Nanobody variants against a DksA/TraR zinc finger protein

The target is a zinc finger DksA/TraR C4-type domain-containing protein from Alphaproteobacteria.

Target sequence: MPSQFEQKDAPRFEALIRNELAELQRLAAGTASDRAPVELDQQSVGRLSRMDAMQGQALAQASGQRRQARKVALEMALRRLEAGEFGECLDCGEPIAIKRLDIDPAATLCIACAQRNAG

Starting nanobody, numbered sequentially along the chain: QVQLQESGGGLVQPGGSLRLSCAASGFTFSNNAMSWVRQAPGEGREWVSSINHDGRKTYYADSVKGRFTIARDNVKNTLYLLMDSLKSDDTAVYYCAKPAFSGGSPFGFAYWGQGTQVTVSS

Computed backbone of the complex, before any changes:
Amino acid sequence: MPSQFEQKDAPRFEALIRNELAELQRLAAGTASDRAPVELDQQSVGRLSRMDAMQGQALAQASGQRRQARKVALEMALRRLEAGEFGECLDCGEPIAIKRLDIDPAATLCIACAQRNAG
Amino acid sequence: QVQLQESGGGLVQPGGSLRLSCAASGFTFSNNAMSWVRQAPGEGREWVSSINHDGRKTYYADSVKGRFTIARDNVKNTLYLLMDSLKSDDTAVYYCAKPAFSGGSPFGFAYWGQGTQVTVSS
Repeated sequence: MPSQFEQKDAPRFEALIRNELAELQRLAAGTASDRAPVELDQQSVGRLSRMDAMQGQALAQASGQRRQARKVALEMALRRLEAGEFGECLDCGEPIAIKRLDIDPAATLCIACAQRNAG
Repeated sequence: QVQLQESGGGLVQPGGSLRLSCAASGFTFSNNAMSWVRQAPGEGREWVSSINHDGRKTYYADSVKGRFTIARDNVKNTLYLLMDSLKSDDTAVYYCAKPAFSGGSPFGFAYWGQGTQVTVSS
């Protein structure tokens, strides 16, 4: 059985990638106000309320950074699909196992190259 | 610890050129593919260019192809982005990025530097 990406698989992976991108865009729009600087009116906001608001903003900003990194990776995967490069390891050029792409369609490295990058 | 430090940004007129650098430490630079990513004000991050571990394979977003050149020096552990024919749309913070390689995490851009600002103003 083939263990590699083939062109017949491209529509399936494109749909998966576009669906995740759309979800990331909805989440970014829904959390944009959470990442905005907190307006602190010192006469109307107590110290505990200010501390709680700033903690919420920090957690939302960390989530936003992870979503942006994922969005960039998925957009690169779409470009690779369009260019006929999807499923090739960015580093060595060998095929990335399709099971790995099924788990993460934004994977850019085969397992061997990914392991060599550890440390 | 993986550390990436970008430099070389600045203010430049349209049509101008800049060379960005990224000093890398805390990992075997010459075993790693590397990327440049940028973030314009009020926008999400956008992939710009990638280069494989030995520099023989390079990749560019359509928006920069023909104008930008990615390069690396594996002796100095430094990644470069040579930017020519700069446009106002190139105004952004530019980040050096290393792919993820930990088990259980998606492979992608897991490590980023602090960024260097490029401003192209008419």

However plausible they look, all structures and binding effects here are computed, not measured.

Step 1 applies S50W to the starting nanobody, our first template. S50, in CDR2, rests against the target's L90. The variant comes out far behind in the prediction, and serine stays. No reliable binding arrangement emerges, probably because tryptophan's large ring system cannot fit where a small side chain already meets the target.

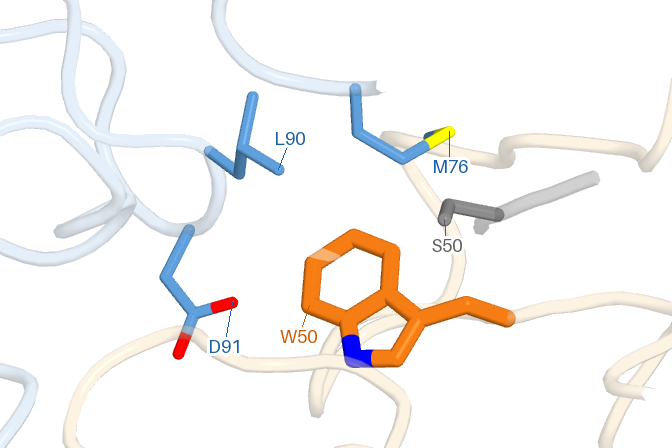
S50W, with the old side chain in gray, the new one in orange, and target residues M76, L90 and D91 in blue. Only one of the repeated predictions is pictured each time, with dashes for its possible hydrogen bonds; some don't hold up in repeat predictions, and the text doesn't count them.

Step 2 is K57R, also in CDR2, where the lysine only grazes target L90 and D91. Predicted binding is stronger, and this variant becomes the template. R57 lies against target C92, while the binder's F107 gains contact with target A73. Both side chains are positive, so the benefit may come from the broader packing surface of arginine's flat guanidinium group.

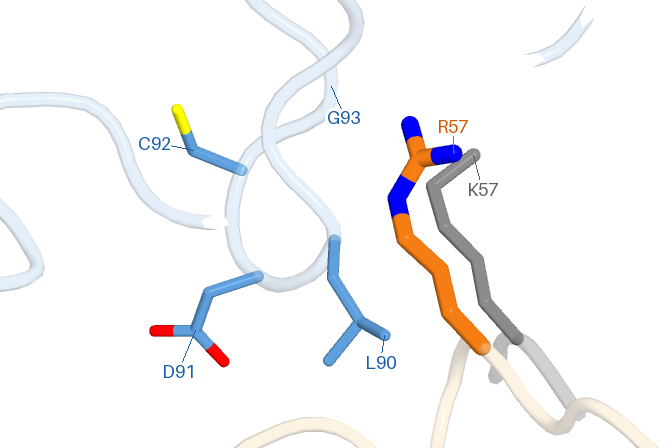
K57R beside target residues L90, D91, C92 and G93.

Step 3 makes N32Y in CDR1, replacing an asparagine that sits against target N117. This variant is expected to be a much weaker binder, so the template is unchanged. Its placement on the target is too uncertain to assign contacts. A tyrosine ring may simply be too large for this spot.

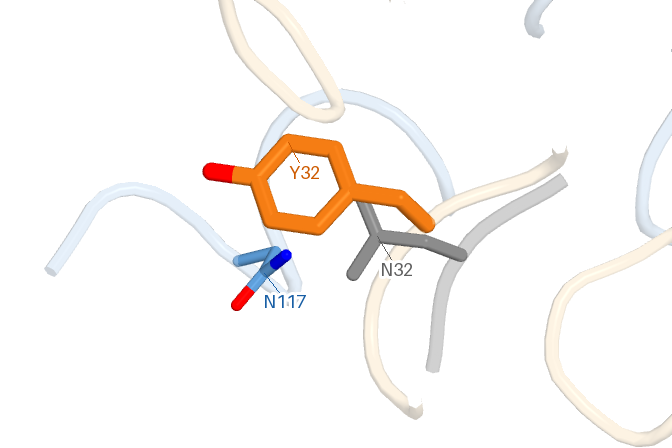
N32Y beside target residue N117.

Step 4, N32F, replaces the same asparagine next to target N117. Predicted binding is far weaker, and N32 stays. Again the nanobody has no dependable placement. Phenylalanine lacks tyrosine's hydroxyl, so the likely trouble is something the two edits share: added bulk, or loss of the polar amide.

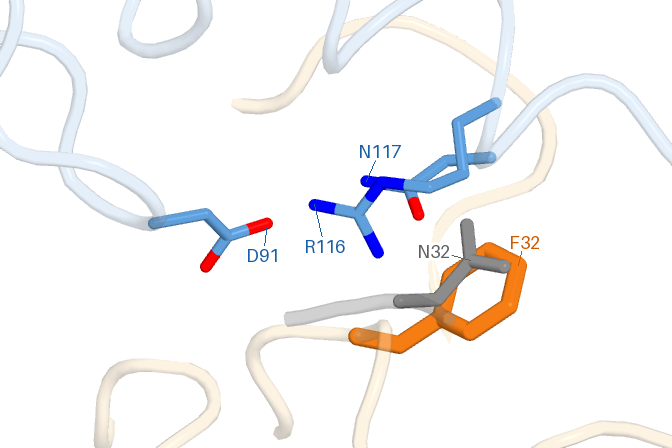
N32F with target residues D91, R116 and N117.

Step 5 is A33V in CDR1, where alanine makes only faint contact with target L90 and D91. The variant comes out far ahead in the prediction and becomes the template. V33 presses against target D91, and its backbone hydrogen-bonds to target N117, although the binder's F107 loses target A73. Valine's branched side chain probably fills space that alanine leaves empty, and it may also steady the backbone for that hydrogen bond.

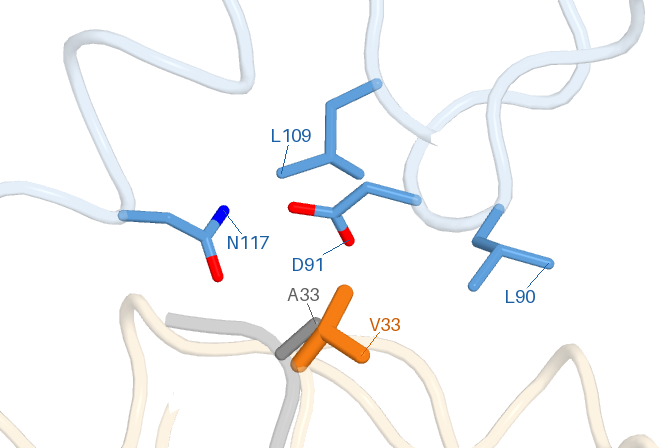
A33V among target residues L90, D91, L109 and N117.

Step 6 combines P99F and A110L in CDR3. P99 brushes target N117, and A110 has no consistent target contact. The pair is superior by the score, and both edits enter the template. F99 still only brushes N117, L110 just reaches target A69, and the backbone of binder Y60 gains a hydrogen bond to target R79. These contacts do not clearly explain the gain, and neither edit can be credited alone.

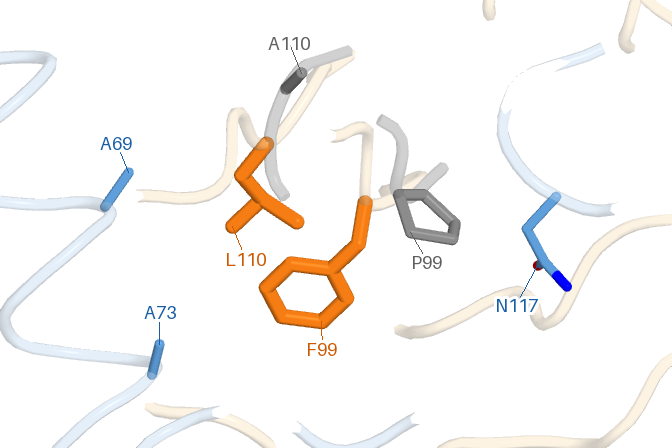
P99F and A110L with target residues A69, A73 and N117.

Step 7 is F101K, at a CDR3 phenylalanine that leans on target A114. Predicted binding is about the same, so the template keeps F101. The lysine contacts target A118 instead, and the bond from binder Y60 to target R79 disappears. Lysine's long hydrocarbon stem may stand in for the ring, and the Y60 bond does not appear essential.

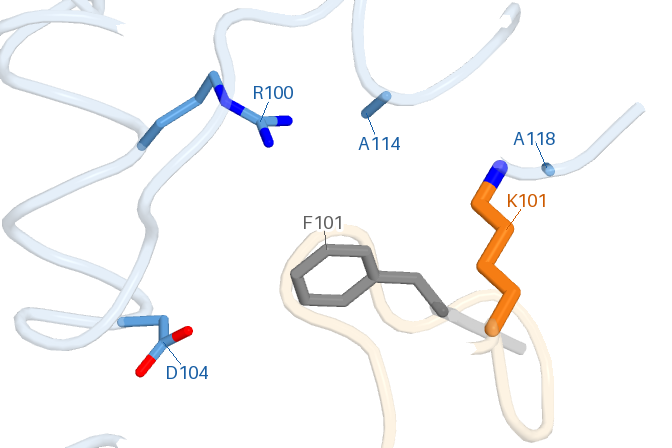
F101K with target residues R100, D104, A114 and A118.

Step 8 pairs V33T in CDR1 with N52Y in CDR2. V33 contacts target D91 and N117, while N52 lies against D91 and hydrogen-bonds to its backbone. The pair is predicted to destabilize the complex greatly and is dropped. The nanobody shifts, leaving T33 skimming target M76 and L90, and Y52 against L90. Binder N31 and N32 lose their hold around target R116 and N117. New contacts, including a salt bridge from binder R57 to target E88, apparently cannot make up for losing D91 and N117. Either edit, or both, could be responsible.

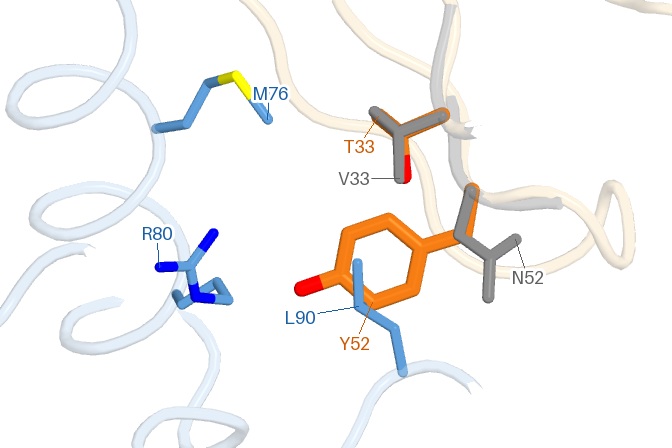
V33T and N52Y with target residues M76, R80 and L90, with the old binder laid onto the new pose.

Step 9 combines R57Q in CDR2 with K98S in CDR3. R57 rests on target C92, and K98 hydrogen-bonds to the backbone of target N117. The result is far inferior by the score, and the template stands. The binder moves, Q57 only grazes target L90 and D91, and S98 has no lasting target contact. Both edits shorten a side chain and remove a positive charge. Reach or charge may matter, but the effects of the two edits cannot be separated.

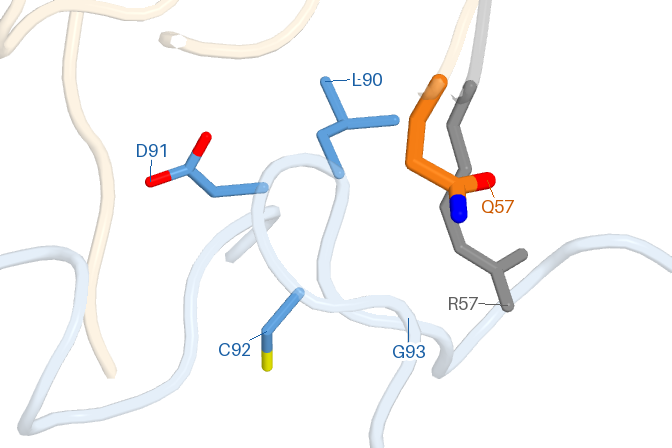
R57Q beside target residues L90, D91, C92 and G93.

Step 10 is N32D, at the CDR1 asparagine touching target N117. This variant is expected to be a weaker binder and is not kept. D32 still touches N117, but binder Y60 and K65 lose their contacts with target R79, and binder D62 comes near the similarly charged target E82. Aspartate is almost the same size as asparagine, which points to charge or hydrogen bonding. Together with the aromatic edits, this suggests that position 32 suits a small, neutral amide.

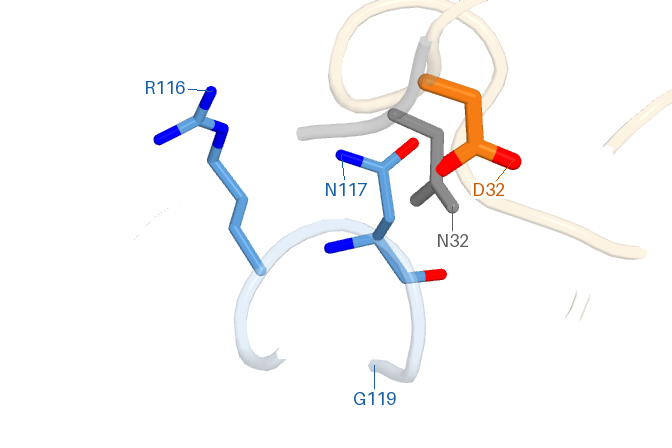
N32D with target residues R116, N117 and G119.

Step 11 makes L110F in CDR3, where leucine lightly touches target A69. The variant comes out roughly level in the prediction, so L110 remains. F110 settles against V72 and A73 on the target's helix, while binder W47, Y60 and K65 lose contact with target R79. Extra packing in one place may be offset by losses in another.

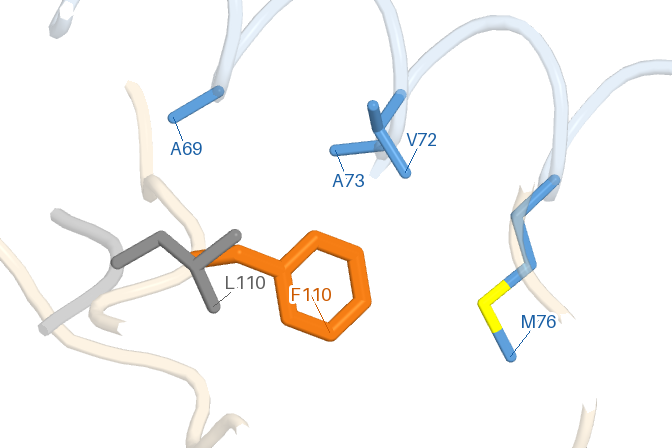
L110F with target residues A69, V72, A73 and M76.

Step 12 is F99R, at a CDR3 residue in marginal contact with target N117. Predicted binding is much weaker, and F99 stays. The arginine makes only glancing contacts with target A73, A106, T108 and N117. Binder Y60 loses its bond to target R79, but that also happens in steps 7 and 11 without a clear penalty. A more plausible cost is placing a charge in weakly polar surroundings with no acidic partner.

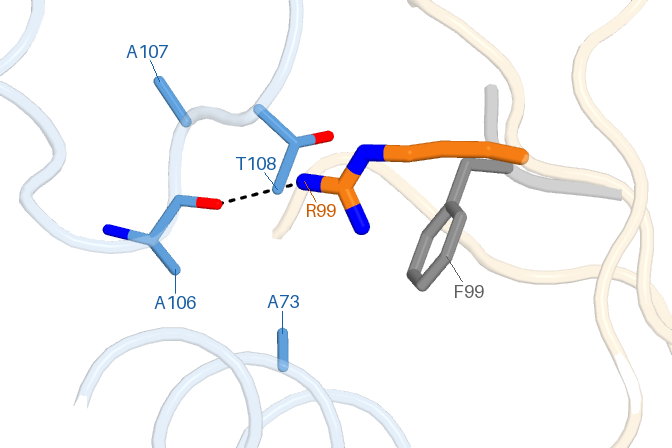
F99R with target residues A73, A106, A107 and T108.

Step 13 joins V33Y in CDR1 with H53K in CDR2. V33 contacts target D91 and N117, and H53 lies against D91, hydrogen-bonding to it through both backbone and side chain. The variant comes out far behind in the prediction and is set aside. In a shifted arrangement, Y33 meets target L90 and L109 and hydrogen-bonds to target T108, while binder N31 and N32 lose their contacts. K53 keeps the backbone bond to D91 but lacks the side-chain bond, and it sits near the positive target R116. Bulk at 33 and repulsion at 53 may both contribute.

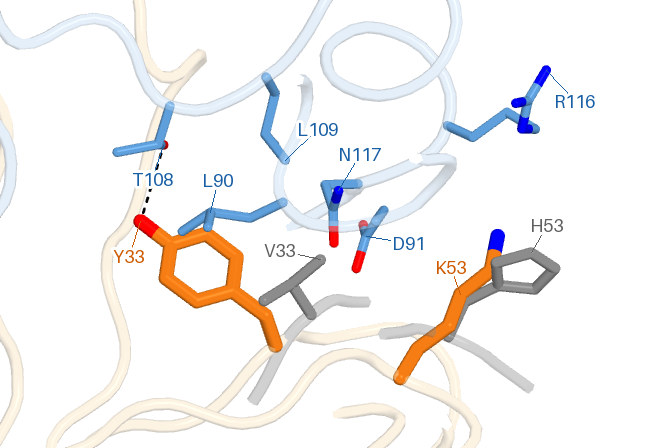
V33Y and H53K with target residues L90, D91, T108, L109, R116 and N117.

Step 14 is P106R in CDR3, where proline skims target D104. The score is essentially unchanged, and the template keeps proline. Arginine also only skims D104, with no salt bridge. Opposite charges probably add little when they meet so loosely.

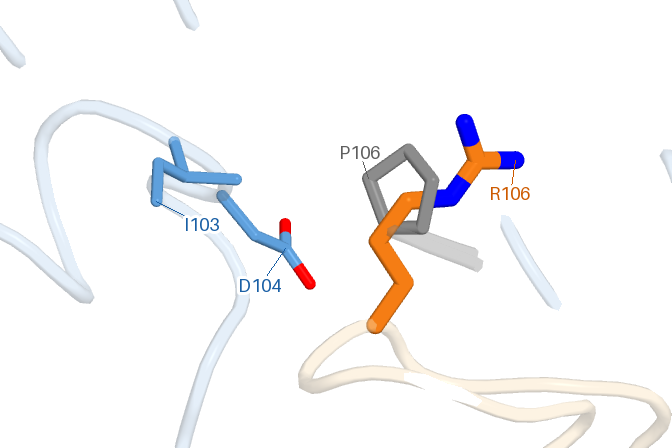
P106R beside target residues I103 and D104.

Step 15 makes V33F alone, replacing the CDR1 valine that contacts target D91 and N117. The edit is predicted to destabilize the complex, and valine stays. F33 retains the backbone bond to N117 but trades D91 for target M76 and L90. The nanobody shifts: its W47, G103 and G104 gain contacts with target V72, R100 and T108, respectively, and its W112 loses target A69. The ring probably overfills a space that valine fits, and the new contacts do not compensate.

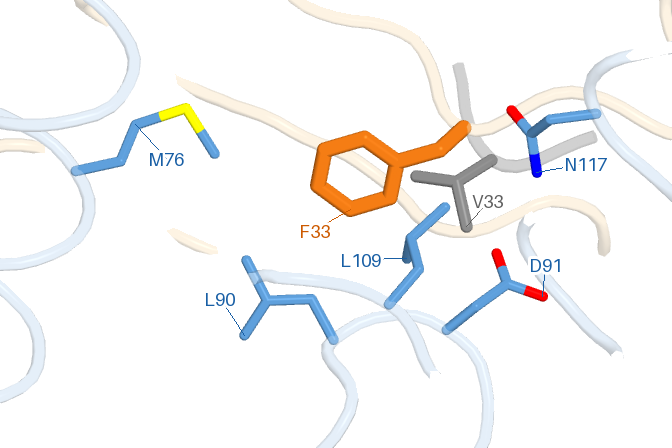
V33F among target residues M76, L90, D91, L109 and N117.

The best design overall is the template from step 6, carrying A33V, K57R, P99F and A110L. It is expected to be a much stronger binder than the starting nanobody, and its interface is modelled with confidence.

Final sequence: QVQLQESGGGLVQPGGSLRLSCAASGFTFSNNVMSWVRQAPGEGREWVSSINHDGRRTYYADSVKGRFTIARDNVKNTLYLLMDSLKSDDTAVYYCAKFAFSGGSPFGFLYWGQGTQVTVSS

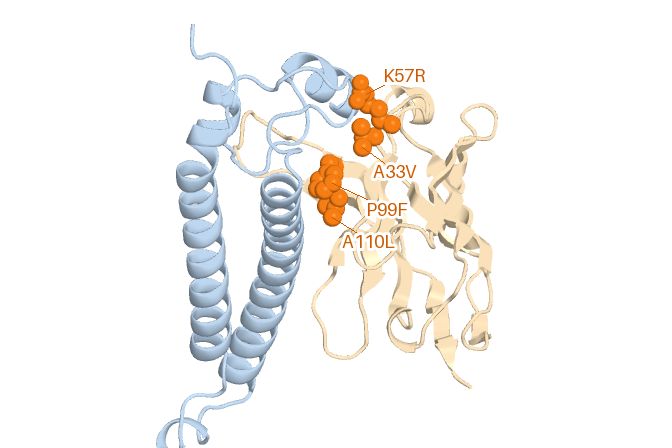
The whole final complex, with the target in pale blue, the binder in pale orange, and the side chains that differ from the start as orange spheres.

The predictions favor a binder that holds both the target's L90–C92 loop and its helix around N117. Binder V33 links the two. The binder's N52, H53, R57 and Y59 engage the loop, while its N31, N32 and K98 engage N117. Further along, binder W47 covers target M76 and R79, binder D62 forms a salt bridge with R79, and the binder's F107, F109 and W112 line the target helix from R66 to R70.

Among the side chains tried, the predictions prefer compact, nonpolar valine at 33, a neutral amide at 32, small serine at 50 and arginine at 57. They also support keeping the hydrogen-bonding N52, H53 and K98, though that evidence comes only from paired edits. F99 and L110 are favored together, while positions 101, 106 and 110 each tolerate a further substitution without clear gain. The predictions argue against aromatic rings at 32, 33 and 50, negative charge at 32, arginine at 99, and edits that gain contacts elsewhere by giving up those with target D91 and N117.